Biochemist: The target is a conjugal transfer nickase/helicase domain-containing protein from Comamonadaceae.

Its sequence is: MEPVLLSPFLPELPHEMAAQQVEPSASALDFINWLQQGLAHRSLKYNEAGALVHFTAEGMALVSPLIFKTYFAERHGSVSNAESDAQALQVQREVIKAGWHLMGPGKTNILKYQVLGRAGVPVGKLSAGVLTRPDRWVVPVPPSNPVLRLL

The starting minibinder is: MKSDEELFDEVMDEFDSALYLQLFQDFQRENGGDPNDWGSFTREDFRKYLRYLIRYAERNLRR

A model of the two together, with the target as the first chain:
Amino acid sequence: MEPVLLSPFLPELPHEMAAQQVEPSASALDFINWLQQGLAHRSLKYNEAGALVHFTAEGMALVSPLIFKTYFAERHGSVSNAESDAQALQVQREVIKAGWHLMGPGKTNILKYQVLGRAGVPVGKLSAGVLTRPDRWVVPVPPSNPVLRLL
Amino acid sequence: MKSDEELFDEVMDEFDSALYLQLFQDFQRENGGDPNDWGSFTREDFRKYLRYLIRYAERNLRR
């Protein structure tokens, strides 16, 4: 019997793959599944001040590294220490290796946003890894959060 | 003499995102604001929040 094609998803077209993209690791896949389910089931908020997910013109901004610490704590129990933080940051690195994110100038993996209050008053800053193509992960894509301005 | 905005930028360099989000929400709850709404934050709220952050840093991050 002919072995199954490299992909059982027929036909799997060769992606026009960037030379730097690799197959996502199991932890990156579990993270993105957790994120998708959290948004779909509304257990993860978005576009609110307490939210770890914000939609912007650049994509789906994930408050970092906090979202990975939250993911790790939920999957492995509520432990916040140097060891669990390091493991959560490893998940962040695996998501970066998956190549889903927007790379900024100078190969930066984290973008900064100004948080704007009433009448444009600056009220804080957020650091976020931004996933491109938010329609890959959530349908419909929510409106952009108007209080975030890319720095 | 530093402006409130300049001092805020300096203070915010001392806080990570998790602490910043927690402190913003705590501040709003304590001051009758909406902890989920950035867009309602006024200039007066900014000044009060700045003092709140400085007090927090003095009690928890400095000696």

Structural biologist: Every structure and change in binding described here is a prediction, with no measurement behind it.

Biochemist: Would F8L, in the binder's first helix, hurt how it sticks to the target?

Structural biologist: Yes, it's predicted to hurt. Binder Phe8 rests against target Gly124, and with the smaller leucine the binder cannot be placed reliably. The starting design remains the parent, the best design so far, on which each trial builds.

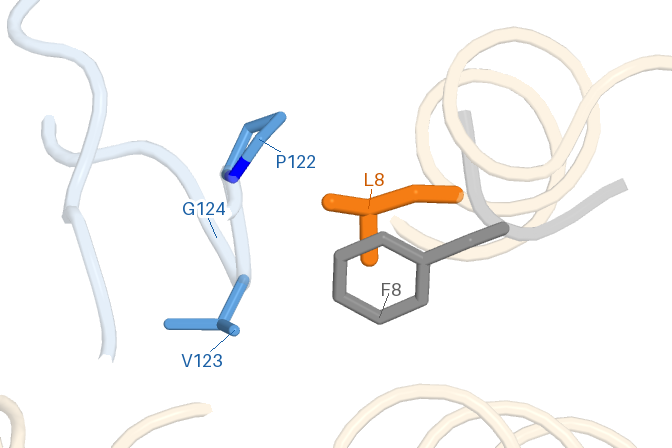
F8L near target Pro122, Val123 and Gly124, with the old side chain gray, the new one orange and target residues blue. Dashes in these pictures mark polar contacts in a single prediction; a bond that most other predictions lack is treated as absent in the text.

Biochemist: Is W38Y with S40E, both in the binder's loop, better, worse or the same as the parent?

Structural biologist: Worse, by prediction. Binder Trp38 lies against target Ala49, Val115 and Val147, while binder Ser40 only grazes target Arg118. The variant's placement is uncertain. Tyrosine may cover that nonpolar patch less well, but the two replacements cannot be judged separately.

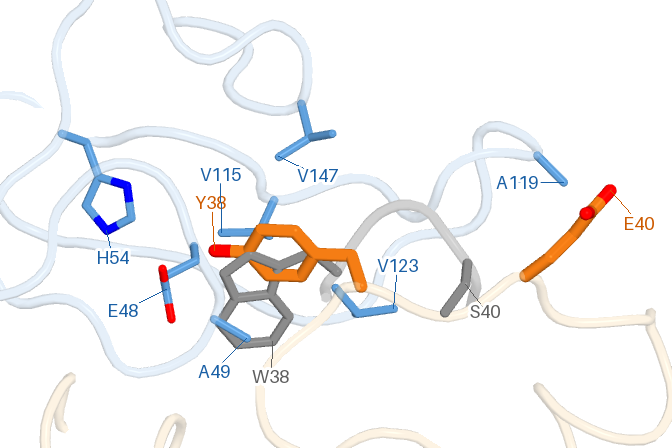
W38Y and S40E, with target residues including Ala49, Val115 and Val147.

Biochemist: Does F24T with N36L make a stronger binder?

Structural biologist: No, it's expected to be weaker. Both binder residues hold target Ala49: Phe24, in the second helix, by packing, and Asn36, in the loop, by a hydrogen bond between backbones. No dependable complex emerges for the variant. Leucine could in principle keep a backbone bond, so losing the ring is a plausible cause, though not an isolated one.

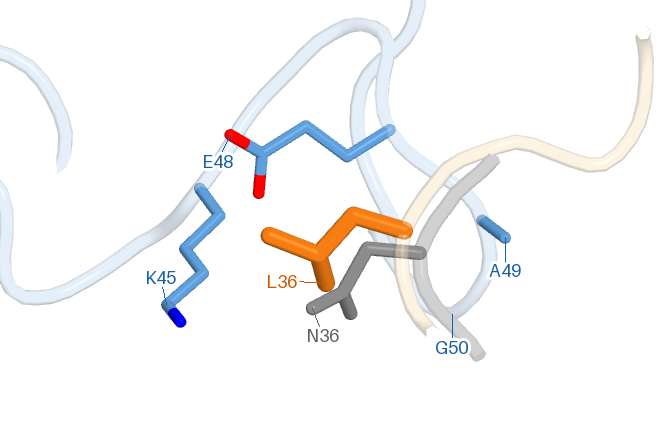
N36L beside target Lys45, Glu48, Ala49 and Gly50.

Biochemist: Would F8D bind better or worse than the parent?

Structural biologist: Worse, in the prediction, and how it would sit is unclear. Aspartate puts a charge where the binder's ring covers target Gly124, and burying an unpaired charge is probably costly.

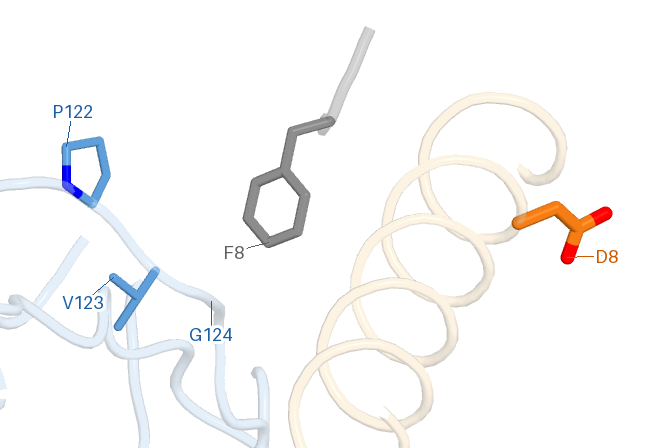
F8D overlaid on the parent's pose, near target Pro122, Val123 and Gly124.

Biochemist: Would F41M with F46A hurt binding?

Structural biologist: No, it should help a great deal, actually. In the binder's loop, Met41 keeps both of phenylalanine's contacts, a backbone hydrogen bond with target Arg118 and packing against target Val123. In its third helix, Phe46 brushes target Pro122, whereas Ala46 lightly meets target Val121, Pro122 and Val123. Binder Phe8 also gains contact with that proline. Removing bulk may let the binder settle against this target strand, though neither replacement earns the credit alone. Both carry forward.

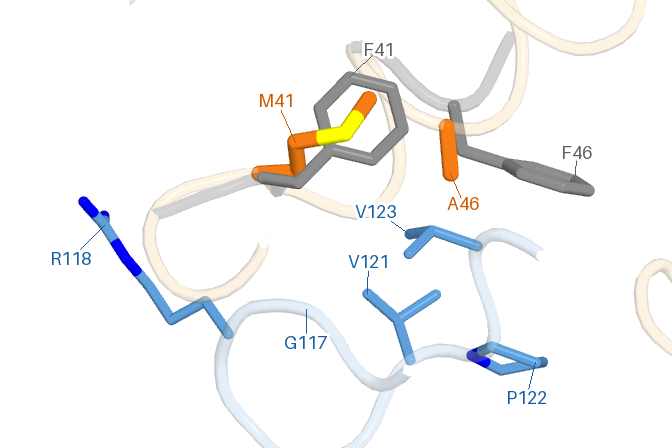
F41M and F46A, with target Arg118, Val121, Pro122 and Val123.

Biochemist: How does G39F compare with this new parent: better, worse or the same?

Structural biologist: It's predicted to be worse. The binder's loop keeps its backbone hydrogen bond from this position to target Arg118, and the new ring adds packing against target Gly117, Arg118 and Val147. Those contacts don't explain the loss; perhaps the loop accommodates a large side chain only with strain.

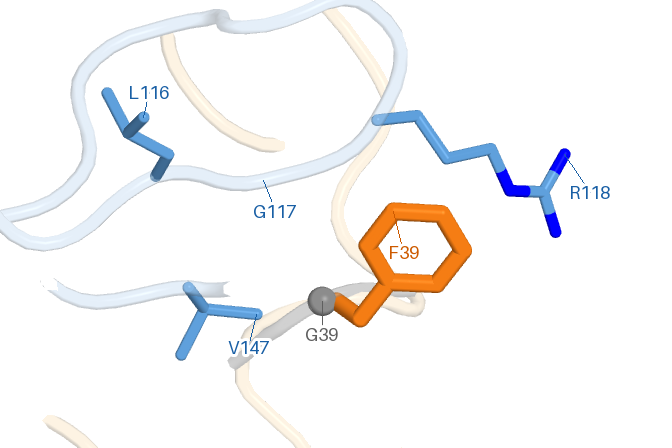
G39F beside target Leu116, Gly117, Arg118 and Val147.

Biochemist: Is the M12L variant a stronger binder than the parent?

Structural biologist: No, weaker, as modelled. Met12, in the binder's first helix, just reaches target Lys125, while leucine sits against target Gly124. Binder Asp9 and Ser17 gain packing with target Lys125 and Leu66, respectively, but binder Phe8 loses target Pro122. The branched side chain may shift the helix unfavorably despite the added contacts.

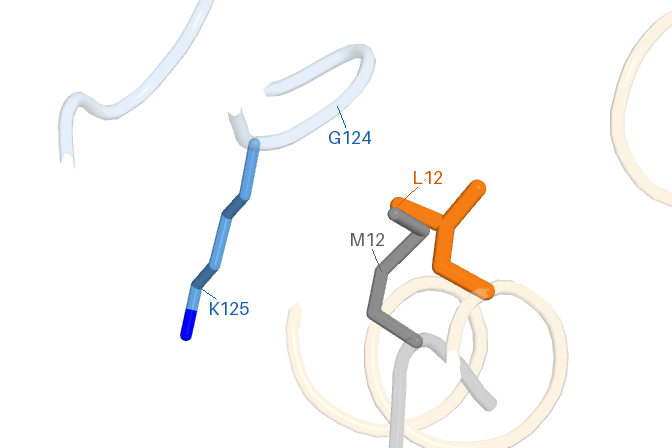
M12L beside target Gly124 and Lys125.

Biochemist: Would F8V with T42M bind better or worse?

Structural biologist: Far worse, by prediction, with no trustworthy placement. In the parent, Phe8 spans target Pro122, Val123 and Gly124, while Thr42 in the binder's loop skims target Arg118 and Val121. Valine is short and a poor helix former, which could matter, but the methionine may contribute too.

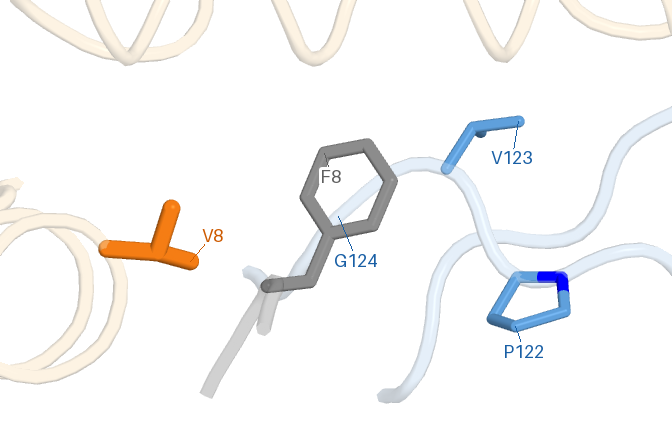
F8V overlaid on the parent's pose, with target Pro122, Val123 and Gly124.

Biochemist: Would F8L hurt binding in the present parent?

Structural biologist: No, here it should help. Binder Leu8 keeps the contacts with target Pro122, Val123 and Gly124, and binder Met12 gains packing against target Lys125. The same replacement is unfavorable in the starting design, so its effect depends on the F41M and F46A pair, which may change how the first helix meets the strand. Leu8 joins the parent.

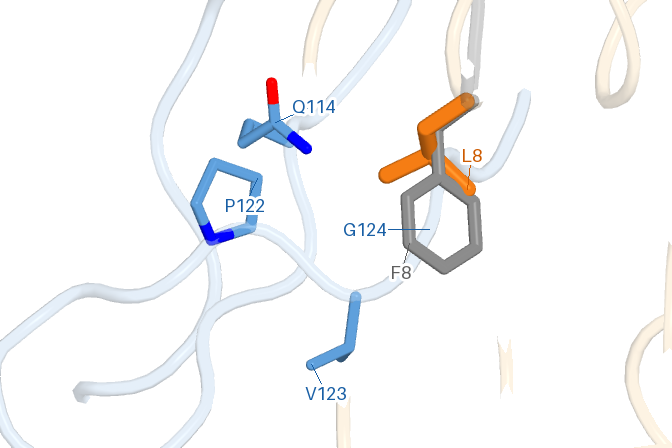
F8L with target Gln114, Pro122, Val123 and Gly124.

Biochemist: Is A46V better, worse or the same for binding?

Structural biologist: Worse, according to the prediction. Binder Ala46 nestles against target Val121, and valine reaches target Val123 as well. However, binder Leu8 loses target Pro122, and binder Tyr20 loses its hydrogen bond to the backbone of target Val123. The extra bulk seems to gain a local contact at the expense of the wider fit.

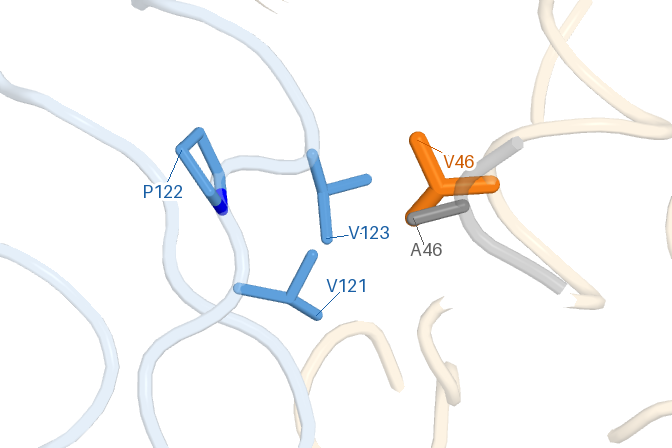
A46V beside target Val121, Pro122 and Val123.

Biochemist: Does L21Y give a stronger binder?

Structural biologist: No, it's computed to be much weaker. Leu21, in the binder's second helix, lightly touches target Ala51, Leu52, Leu66 and Leu126. Tyrosine presses against target Gly50, Val63, Leu66 and Leu126 and hydrogen bonds to the backbone of Ala51. The contacts alone don't account for the drop, though the space may be too tight for the ring.

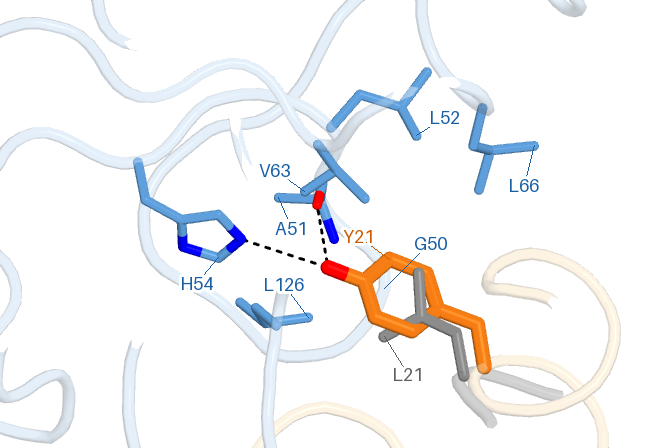
L21Y among target Gly50, Ala51, Val63, Leu66 and Leu126.

Biochemist: Would A18L bind better or worse than the parent?

Structural biologist: Much worse is the prediction. Either side chain meets target Leu66 from the binder's second helix. With leucine, though, binder Leu8, Met12 and Ala46 lose their packing against target Pro122, Gly124 and Val121, respectively. The larger residue may act as a wedge, lifting the binder away from the strand.

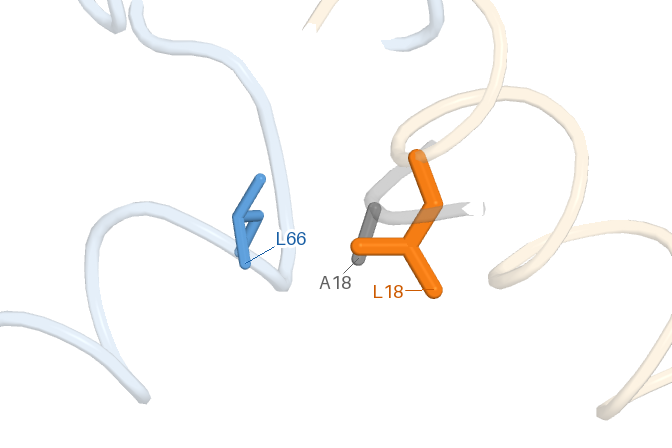
A18L beside target Leu66.

Biochemist: Would M12I with A46P hurt the binder's hold?

Structural biologist: Yes, it's predicted to hurt badly. Binder Met12 covers target Gly124 and Lys125, and binder Ala46 meets target Val121; the variant has no reliable arrangement to compare. Proline could disrupt the third helix, and isoleucine lacks methionine's flexible reach, so either or both may be responsible.

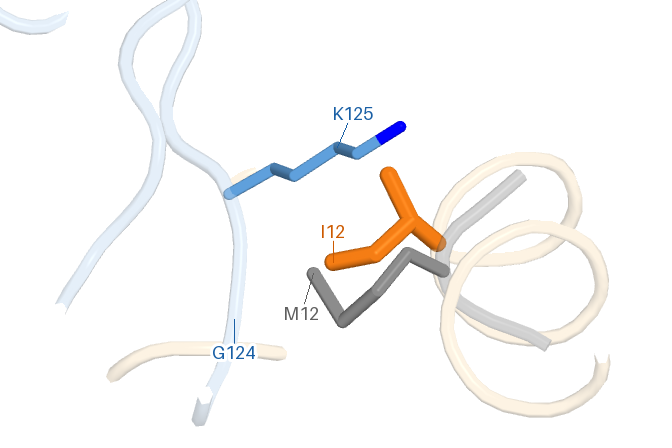
M12I overlaid on the parent's pose, near target Gly124 and Lys125.

Biochemist: Is Y49L better, worse or the same as the parent?

Structural biologist: Better, as modelled. Tyr49, in the binder's third helix, makes only glancing contact with target Val123, whereas leucine packs against it. Binder Ser17 also gains a hydrogen bond to the backbone of target Ser127. A compact aliphatic side chain probably fits that valine more closely than the long, polar-tipped ring. Leu49 carries forward.

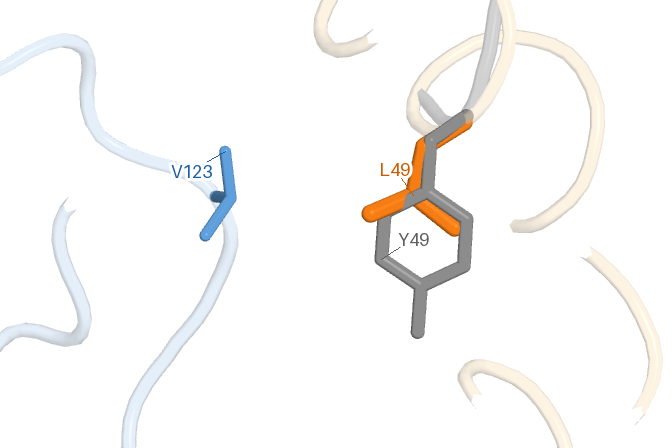
Y49L beside target Val123.

Biochemist: Is the L21K variant a stronger binder?

Structural biologist: No, it should be far weaker. In this parent, Leu21 rests against target Leu126, and with lysine the binder's position becomes uncertain. The likely difficulty is bringing a charge into nonpolar surroundings. Together with the tyrosine trial, this suggests a preference for a medium-sized hydrophobic residue.

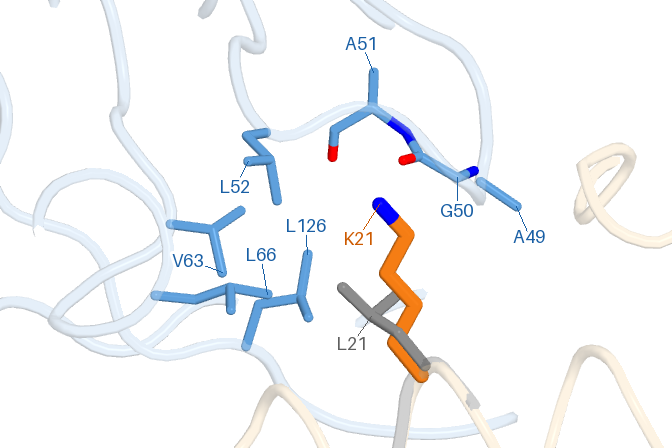
L21K overlaid on the parent's pose, with target Leu52, Val63, Leu66 and Leu126.

Biochemist: Would D9E with G39A bind better or worse?

Structural biologist: Neither; predicted binding is about the same. Asp9, in the binder's first helix, forms a salt bridge with target Lys125, which glutamate hardly contacts. Binder Ala39 keeps the backbone hydrogen bond with target Arg118. Both replacements may be mild, or their effects may cancel. The parent stays unchanged.

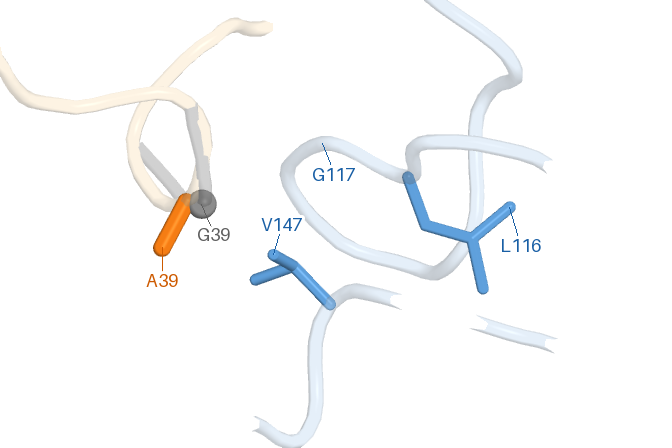
G39A near target Leu116, Gly117 and Val147.

Biochemist: Would Y20N hurt binding?

Structural biologist: Yes, a large loss is expected. From the binder's second helix, Tyr20 hydrogen bonds to the backbone of target Val123 and lies against target Gly124 and Leu126. Asparagine merely brushes target Lys125. Binder Leu8 also loses target Pro122 and Val123, and binder Met12 loses target Lys125. Asparagine can form hydrogen bonds, but apparently lacks the reach and surface needed here.

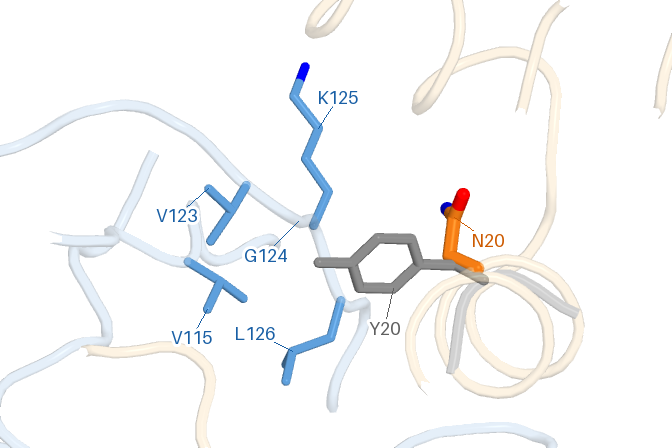
Y20N with target Val123, Gly124, Lys125 and Leu126.

Biochemist: Does A18G with M41Q make a stronger binder than the parent?

Structural biologist: No, a far weaker one is predicted, without a dependable bound structure. Binder Ala18 contacts target Leu66, while binder Met41 covers target Val123 and bonds to the backbone of target Arg118. Glycine removes a methyl group and can loosen a helix, and glutamine makes a nonpolar contact polar. This trial can't tell which matters more.

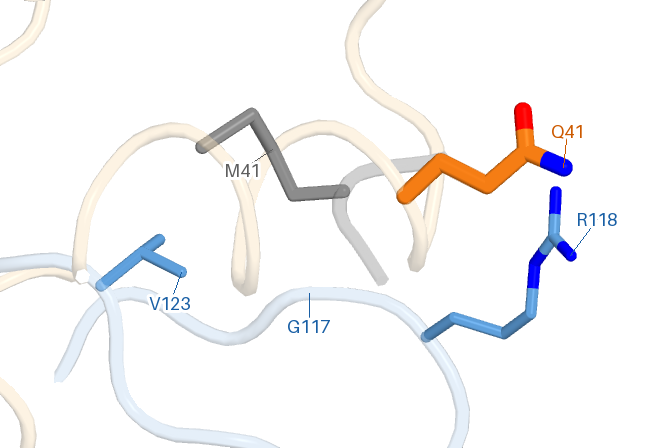
M41Q overlaid on the parent's pose, near target Gly117, Arg118 and Val123.

Biochemist: Which design comes out best overall?

Structural biologist: The one carrying F8L, F41M, F46A and Y49L. It is predicted to bind far better than the starting design, and its interface is modelled with confidence.

Its sequence is: MKSDEELLDEVMDEFDSALYLQLFQDFQRENGGDPNDWGSMTREDARKLLRYLIRYAERNLRR

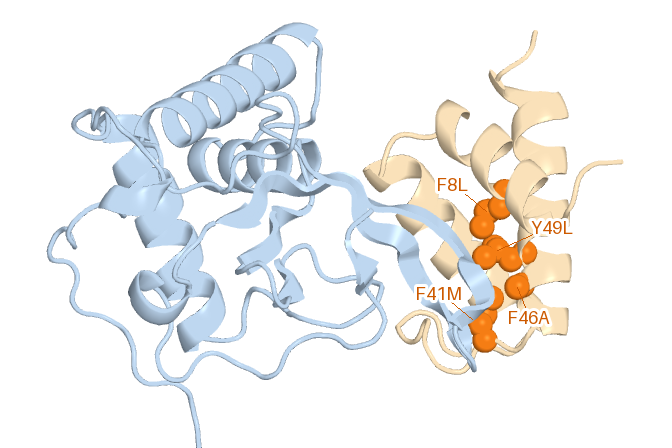
The final complex, with the target pale blue, the binder pale orange and side chains that differ from the start as orange spheres.

Biochemist: So what does this target want from a binder?

Structural biologist: The predictions favor a close, mostly nonpolar fit along the target strand from Val121 to Ser127. The binder supplies it with Leu8, Met12, Met41 and Leu49, plus a small alanine at 46. Its Tyr20 offers both a ring and a hydrogen bond to the target backbone, while Ala18 and Leu21 seem suitably sized for target Leu66 and Leu126.

Alongside these, binder Phe24 and Trp38 cover target Ala49, and the tryptophan extends to target His54, Val115, Leu126 and Val147. The binder's loop backbone bonds to target Ala49 from position 36 and to target Arg118 from 39 and 41. Binder Ser17 and Asp9 add polar links to target Ser127 and Lys125, though the salt bridge may be dispensable.

The predictions disfavor extra bulk at binder positions 18, 21 and 46, a large ring at 39, leucine at 12, aspartate at 8, lysine at 21 and a short polar residue at 20. Added contacts can accompany weaker predicted binding, so they favor judging the whole fit, and retrying a replacement once other parts of the interface change.